# Reading a nanobody interface, one design at a time

The target is a SLAP domain-containing protein from Oceanobacillus, possibly one domain of it; the binder is a nanobody.

Target sequence: MQQLVFQSAWDKQIAPNDREKIIKLFNSSKDDLHTEITFLPIKQAFNHEHALLVTVLIHNFTDIDFPIENLQLSYYETNHPVAEHSFSFPGLTVTANTSMPWTFIFPHSSWLSEPLLQDGELIIIN

Starting binder sequence: QVQLAESGGGLVQPGGSLRLSCSASGGRVGLVIMGWYRQAPGKQRELVASIFERNPDSTNYADSVKGRFTISRDNVEKRVYLEMNNLKPEDTAVYYCNALSSSNEYWGQGTQVTVSS

Residues are numbered sequentially along each chain, not by an antibody scheme.

The site on the target combines strands and loops. Ile37, Thr38, Phe39, Ile123 and Ile124 offer mostly greasy strand surface, with Pro41 nearby. Around them lie polar and acidic residues: Glu36, Tyr76, Glu77, Asn79, Asp119 and Glu121. In the starting design, the binder's CDR3 runs along the strands, with Ser102 pairing backbone to backbone with target Ile124. Its CDR2 covers the acidic side, where Phe52 packs against several residues and Arg54 forms a salt bridge with Glu121. CDR1 adds Val32 and Ile33.

The structures and binding outcomes here all come from a prediction model, not from experiments, so whether any design really binds is unknown. Each design is compared with the template, meaning the best design so far. Mutations predicted to help join the template; all others are dropped.

## 1. Glu53→Met

Glu53 sits in the binder's CDR2, close to the target but with no steady contact. Tag the Glu53→Met variant with one of: better, worse, tie.

Better, according to the model, and Met53 enters the template. Yet Met53 has no steady contact either. The changes are elsewhere: binder Val29 now packs against target His34, and Ser58 shifts from Asn79 to Thr78. The contacts don't really explain the gain. Removing a negative charge from a binder that faces Asp119 and Glu121 may ease some repulsion.

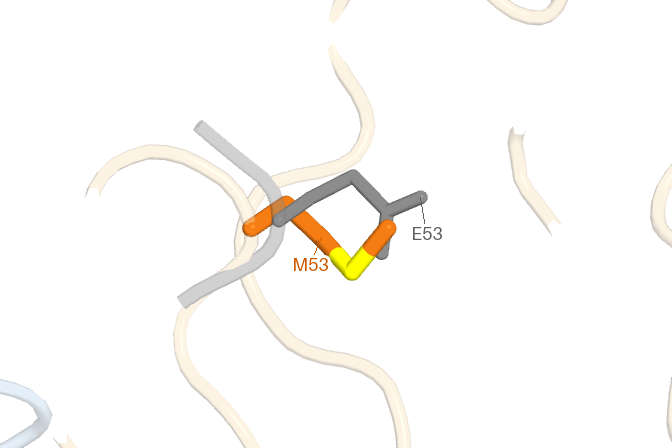
Glu53→Met in close-up, with the old side chain gray and the new one orange; target residues would be blue, but none is close enough to be drawn. Each close-up shows one of several predicted models, with close polar atoms joined by dashes; the text goes by what most predictions agree on, which may be fewer bonds.

## 2. Gly30→Arg, Leu100→Arg and Ser103→Val

Gly30, in CDR1, has no steady contact. In CDR3, Leu100 only grazes target Ile123, while Ser103 packs against Ile37 and Ile124 and its side chain hydrogen-bonds to the backbone of Ile37. I'd welcome your opinion on whether these three mutations together push the binder's predicted affinity up or down.

Up, the model says, and all three join the template. Arg30 packs on Thr38 and Leu40 and forms a salt bridge with Glu121. Val103 packs on Glu36, Ile37 and Ile124, and Arg100 makes only slight contact with Ile125. The new charge pairing at position 30 is a likely contributor, but the mutations came together, so none can claim the credit.

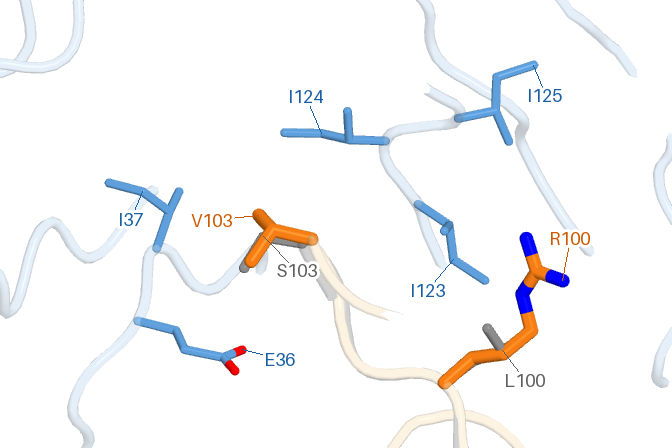
Ser103→Val and Leu100→Arg beside target residues Glu36, Ile37, Ile123, Ile124 and Ile125.

## 3. Arg30→Tyr, Ile33→Gln and Asn55→Arg

Arg30 holds its salt bridge with Glu121. Ile33, also in CDR1, packs against Tyr76 and Ile123, and Asn55 in CDR2 hydrogen-bonds to Asp119. Would this trio strengthen how the binder is predicted to grip the target?

No, the modelled grip weakens, and the template stays as it was. Tyr30 still reaches Glu121, but through a hydrogen bond. Gln33 swaps its greasy packing for a hydrogen bond to Asn79. Arg55 gains a salt bridge with Glu121, while neighbouring Arg54 loses its contacts with Pro41, Asp119 and Gly120. Perhaps the new arginine merely displaces the old one, though the trio can't be separated.

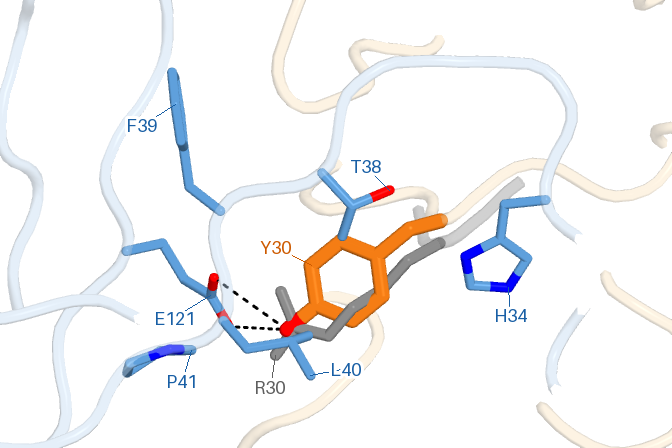
Arg30→Tyr near target residues His34, Thr38, Phe39, Leu40, Pro41 and Glu121.

## 4. Arg54→Asn, Ser58→Ala and Arg100→Tyr

In CDR2, Arg54 packs on Pro41 and Asp119, and its side chain hydrogen-bonds to the backbone of Gly120; Ser58 packs on Thr78. Arg100, in CDR3, just brushes Ile125. What would you expect if all three were changed and the binding modelled again?

Expect weaker binding, according to the prediction; the template is unchanged. Asn54 keeps a hydrogen bond to Glu121 but loses the other contacts, and Ala58 has only a faint contact with Glu77. Tyr100 does pack on Ile123, evidently without making up the difference. A plausible reason is that asparagine is shorter than arginine and carries no charge to offer this acidic patch.

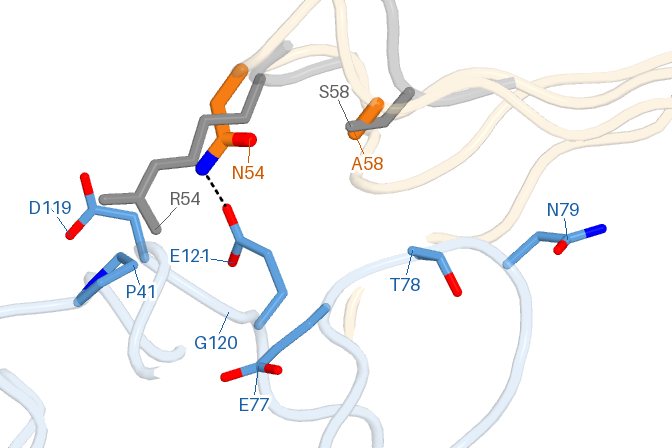
Arg54→Asn and Ser58→Ala near target residues Pro41, Glu77, Thr78, Asn79, Asp119, Gly120 and Glu121.

## 5. Ile33→Val

This mutation comes alone. Ile33, in CDR1, packs against Tyr76 and Ile123. With Ile33→Val, is the predicted binding to the target tightened or loosened?

Loosened, by the model's reckoning, so Ile33 stays in the template. Val33 loses both packing partners and comes only marginally near Asn79. The likely reason is size: valine is greasy too, but one carbon smaller. With nothing else changed, the predicted loss belongs to this position.

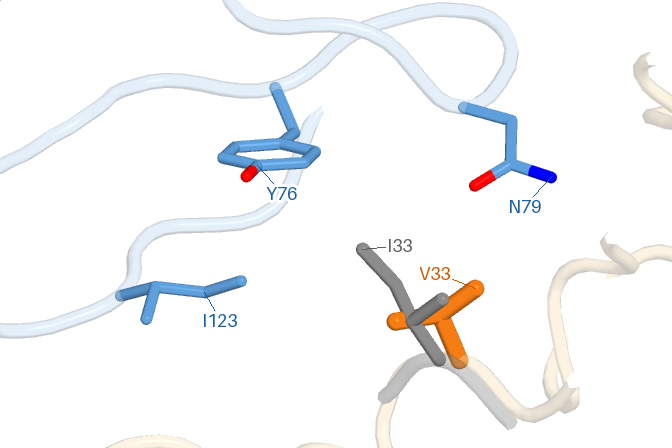
Ile33→Val beside target residues Tyr76, Asn79 and Ile123.

## 6. Arg30→Asn and Asn104→Lys

Arg30 packs on Thr38 and Leu40 and pairs with Glu121. Asn104, in CDR3, hydrogen-bonds to Glu36. Tag the double mutant's predicted binding with one of: better, worse, tie.

Worse, in the model's view, and the template stands. Asn30 packs on His34 and Thr38 but has no salt bridge. Lys104 makes no steady contact, even though its positive charge might have been expected to suit Glu36. Losing the charge pairing at position 30 probably matters, but the two changes can't be weighed separately.

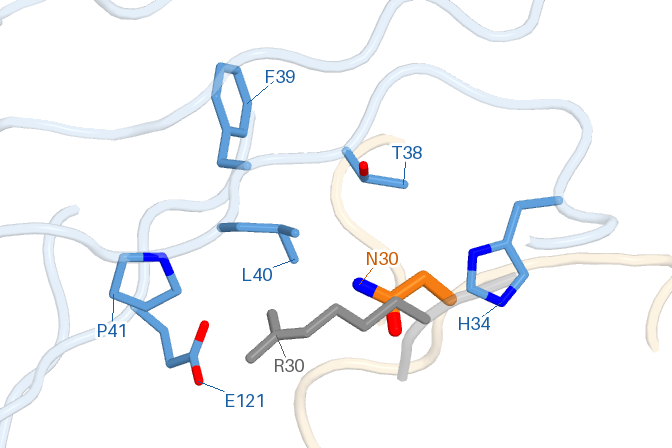
Arg30→Asn near target residues His34, Thr38, Phe39, Leu40, Pro41 and Glu121.

## 7. Ile33→Leu and Ser102→Thr

Ile33 packs on Tyr76 and Ile123. Ser102, in the middle of CDR3, packs on Thr38 and Phe39, hydrogen-bonds through its side chain to the backbone of Phe39, and pairs backbone to backbone with Ile124. Do these two mutations push the predicted affinity up or down?

Up, as modelled, and both enter the template. Leu33 keeps Tyr76 but not Ile123. Thr102 keeps both hydrogen bonds and extends its packing to Ile37 and Ile124. Threonine's extra methyl group plausibly suits this greasy strand surface, though the credit remains shared.

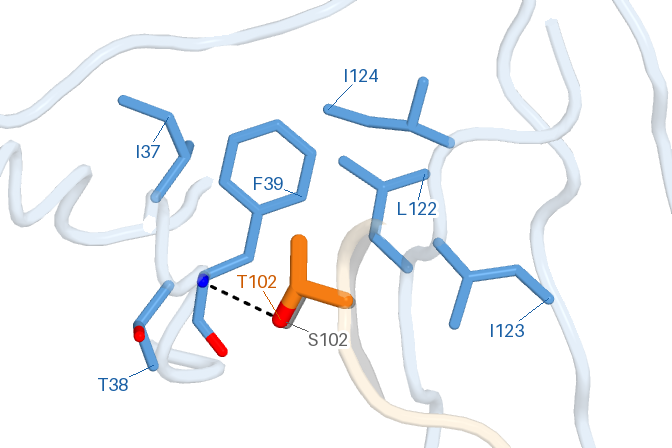
Ser102→Thr among target residues Ile37, Thr38, Phe39, Leu122, Ile123 and Ile124.

## 8. Arg30→His, Leu33→His and Arg100→Phe

The template now has Arg30 pairing with Glu121, Leu33 packing on Tyr76, and Arg100 lightly touching Ile123. Would two histidines in CDR1 and a phenylalanine in CDR3 strengthen the predicted grip?

No, it is predicted to weaken greatly, and the template is kept. The model can't place this binder on the target with any confidence, so there are no new contacts to interpret. One guess is that polar histidine is a poor stand-in for greasy Leu33, but the blame can't be assigned.

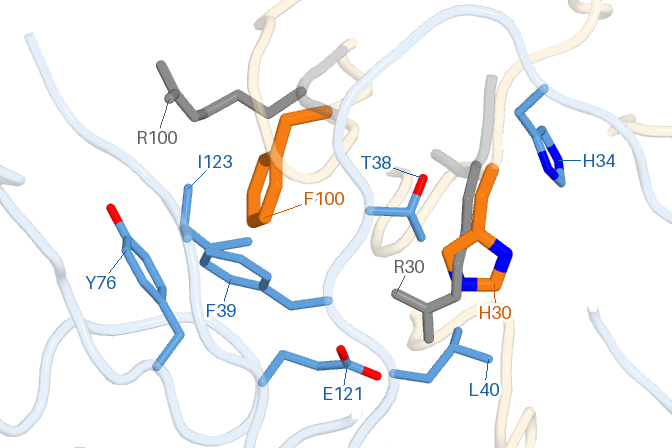
Arg30→His and Arg100→Phe near target residues His34, Thr38, Phe39, Leu40, Tyr76, Glu121 and Ile123.

## 9. Phe52→Ser and Val103→Ile

Phe52, in CDR2, packs across Tyr76, Glu77, Asn79 and Glu121. Val103, in CDR3, packs on Glu36, Ile37 and Ile124. What would you expect from the model if both were changed?

Expect roughly unchanged binding, it predicts; the template stays. Ser52 retains only a trace of contact with Asn79, and Ile103 keeps Glu36 and Ile124 but not Ile37. The contacts don't explain why losing a large aromatic ring costs so little. One change may offset the other, but this pair can't show it.

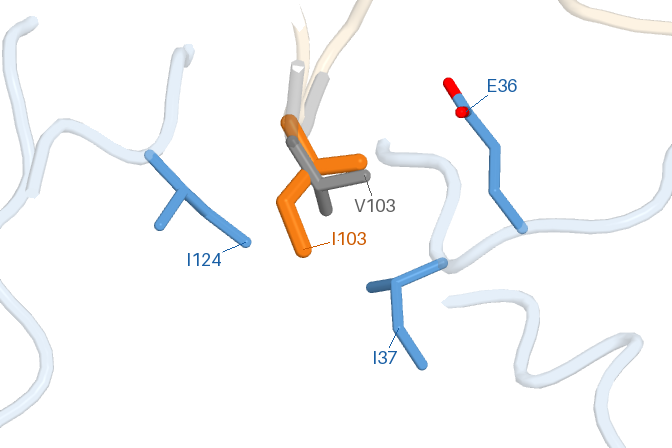
Val103→Ile beside target residues Glu36, Ile37 and Ile124.

## 10. Arg30→His and Arg54→His

Arg30 pairs with Glu121. Arg54 now forms salt bridges with both Asp119 and Glu121, packs on Pro41, and hydrogen-bonds through its side chain to the backbone of Asp119 and Gly120. With both arginines changed to histidine, is predicted binding tightened or loosened?

Loosened, by the model's account, and the template keeps its arginines. His30 packs on His34, Thr38 and Leu40, and its backbone hydrogen-bonds to His34. His54 touches only Glu121. Histidine is mostly uncharged at neutral pH, which probably makes it a weaker partner for these acids.

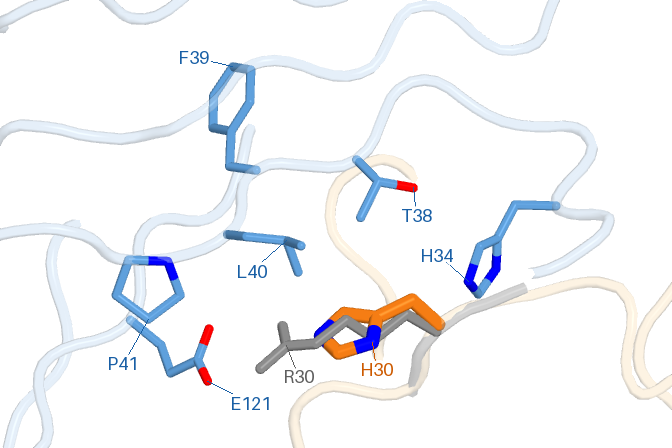
Arg30→His near target residues His34, Thr38, Phe39, Leu40, Pro41 and Glu121.

## 11. Arg30→Ser and Val103→Phe

Arg30 has its salt bridge and its packing on Thr38 and Leu40; Val103 packs on Glu36, Ile37 and Ile124. Tag the predicted binding of this pair with one of: better, worse, tie.

Worse, the model suggests, so neither mutation is kept. Ser30 packs only on His34. Phe103 keeps its neighbours, adds Phe66, and gains a hydrogen bond from its backbone to Glu36. That extra contact evidently isn't enough, perhaps because short, neutral serine can't pair with Glu121.

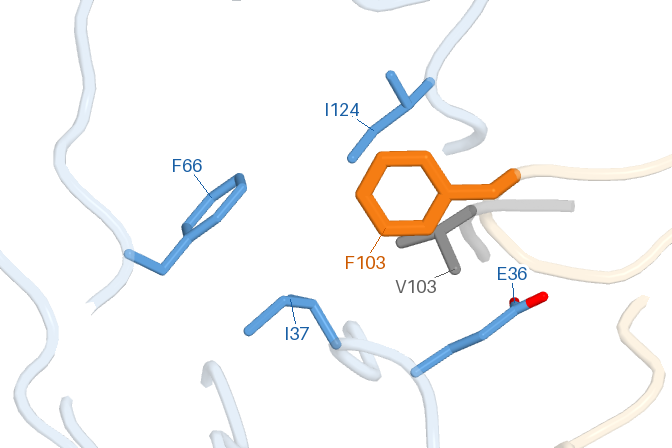
Val103→Phe among target residues Glu36, Ile37, Phe66 and Ile124.

## 12. Val29→Ile, Leu33→Pro and Ser101→Tyr

In CDR1, Val29 packs on Glu36 and Leu33 on Tyr76. In CDR3, Ser101 hydrogen-bonds to Glu36. Does this trio push the predicted affinity up or down?

Down, and by a large margin in the model; the template holds. Again the model finds no trustworthy placement, so the contacts can't say why. Proline stiffens the backbone and may disturb the shape of CDR1, but the other two mutations could share the blame.

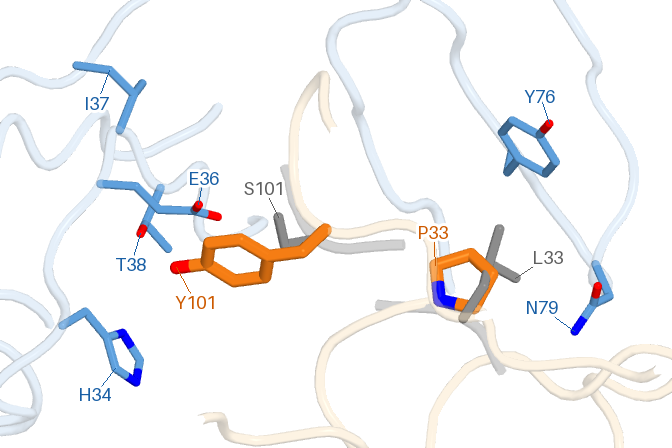
Ser101→Tyr and Leu33→Pro, laid onto the earlier design's pose, near target residues His34, Glu36, Ile37, Thr38, Tyr76 and Asn79.

## 13. Ser50→Val, Ser58→Ile and Arg100→Ile

Both serines, in CDR2, hydrogen-bond to Asn79, Ser58 through its backbone as well as its side chain. Arg100, in CDR3, scarcely meets Ile123. Would three greasy replacements strengthen the predicted grip?

No, the model has it weakening severely, and the template is untouched. Val50 packs on Asn79, Ile58 on Asp119 and Ile100 on Ile123, but the serines' hydrogen bonds to Asn79 are gone. Greasy side chains probably make poor substitutes beside such polar residues, although Ile100 can't be cleared of blame.

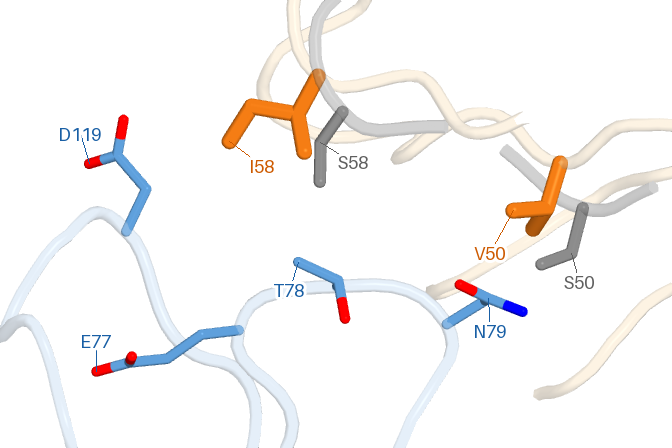
Ser58→Ile and Ser50→Val near target residues Glu77, Thr78, Asn79 and Asp119.

## 14. Val103→Ser

Here one mutation stands alone. Val103, in CDR3, packs on Glu36, Ile37 and Ile124. What would you expect the model to say about serine in its place?

Expect about the same binding, it predicts, and the template keeps valine. Ser103 gives up Ile124 but gains two hydrogen bonds, one from its backbone to Glu36 and one from its side chain to the backbone of Ile37. Polar bonding seems to replace greasy packing at little cost.

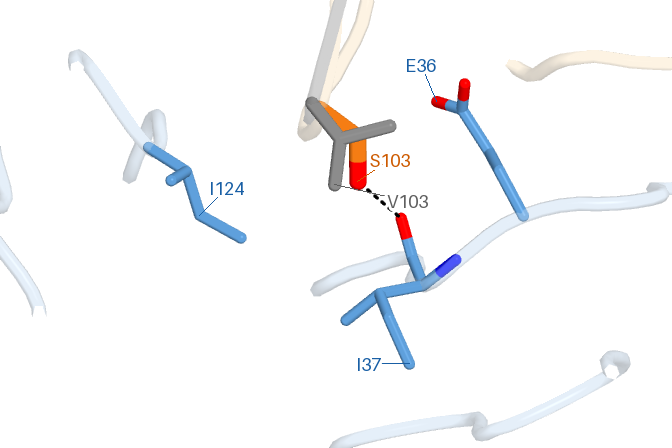
Val103→Ser beside target residues Glu36, Ile37 and Ile124.

## 15. Arg30→Ile, Leu33→Ile and Arg100→Leu

Arg30 pairs with Glu121, Leu33 packs on Tyr76, and Arg100 barely reaches Ile123. With all three made into greasy, branched residues, is predicted binding tightened or loosened?

Loosened, in the model's estimate, and the template stays. Ile33 still packs on Tyr76, and Ile30 packs on His34 and Thr38, while Leu100 finds no steady partner. Isoleucine has no charge to pair with Glu121, a probable part of the loss.

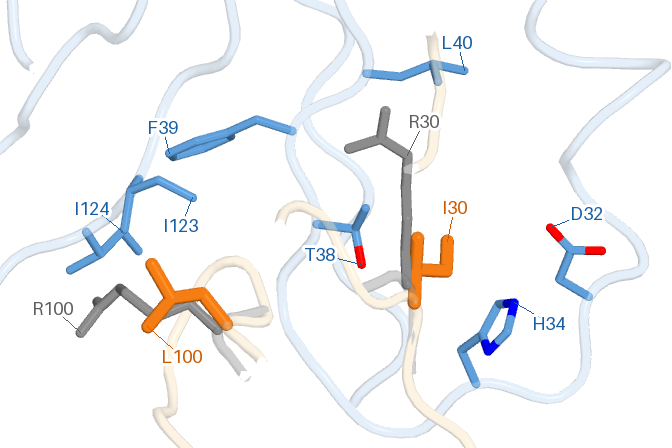
Arg30→Ile and Arg100→Leu near target residues Asp32, His34, Thr38, Phe39, Leu40, Ile123 and Ile124.

## The design that remains

The overall best is the design from section 7, which carries Gly30→Arg, Ile33→Leu, Glu53→Met, Leu100→Arg, Ser102→Thr and Ser103→Val. It is predicted to bind far better than the start, though the model is only moderately confident in its interface.

Final binder sequence: QVQLAESGGGLVQPGGSLRLSCSASGGRVRLVLMGWYRQAPGKQRELVASIFMRNPDSTNYADSVKGRFTISRDNVEKRVYLEMNNLKPEDTAVYYCNARSTVNEYWGQGTQVTVSS

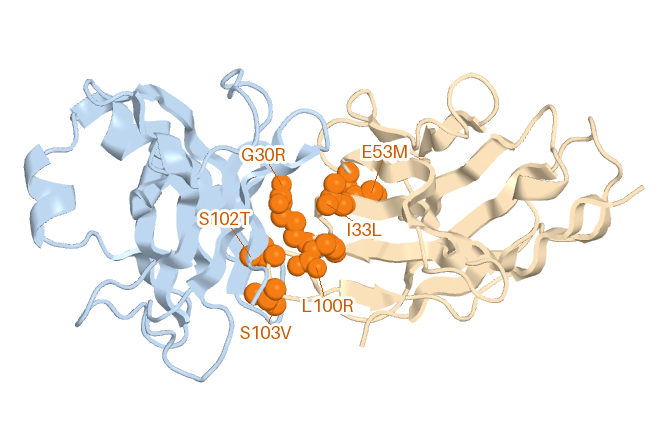
The whole final complex, with the target pale blue, the binder pale orange, and the side chains that differ from the start shown as orange spheres.

## What this target wants from a binder

The predictions favor positive charge facing Asp119 and Glu121. Arginine at binder positions 30 and 54 supplies it, and every design that replaced either one was predicted worse, though always alongside other mutations. At position 33, they favor a greasy side chain large enough to pack on Tyr76: leucine or isoleucine. Valine alone was predicted worse, and glutamine, histidine and proline appeared only in weaker combinations.

Along the strands, threonine at 102 combines packing with hydrogen bonds, though its benefit was never separated from that of Leu33. Position 103 is forgiving, since valine and serine are predicted to be about equal. Small, polar serines at 50 and 58 suit Asn79, and greasy replacements there are best avoided, with the caveat that they were tried together. Asn104 is worth keeping for its hydrogen bond to Glu36.

Some doubts remain. Phe52 looks less essential than its broad contacts suggest. Met53 is favored without touching the target, and Arg100 is kept although it makes little contact; its greasy and aromatic replacements appeared only in designs predicted worse, never alone. More contact, then, is not always better: the predictions favor matching charge, size and polarity to each part of the surface.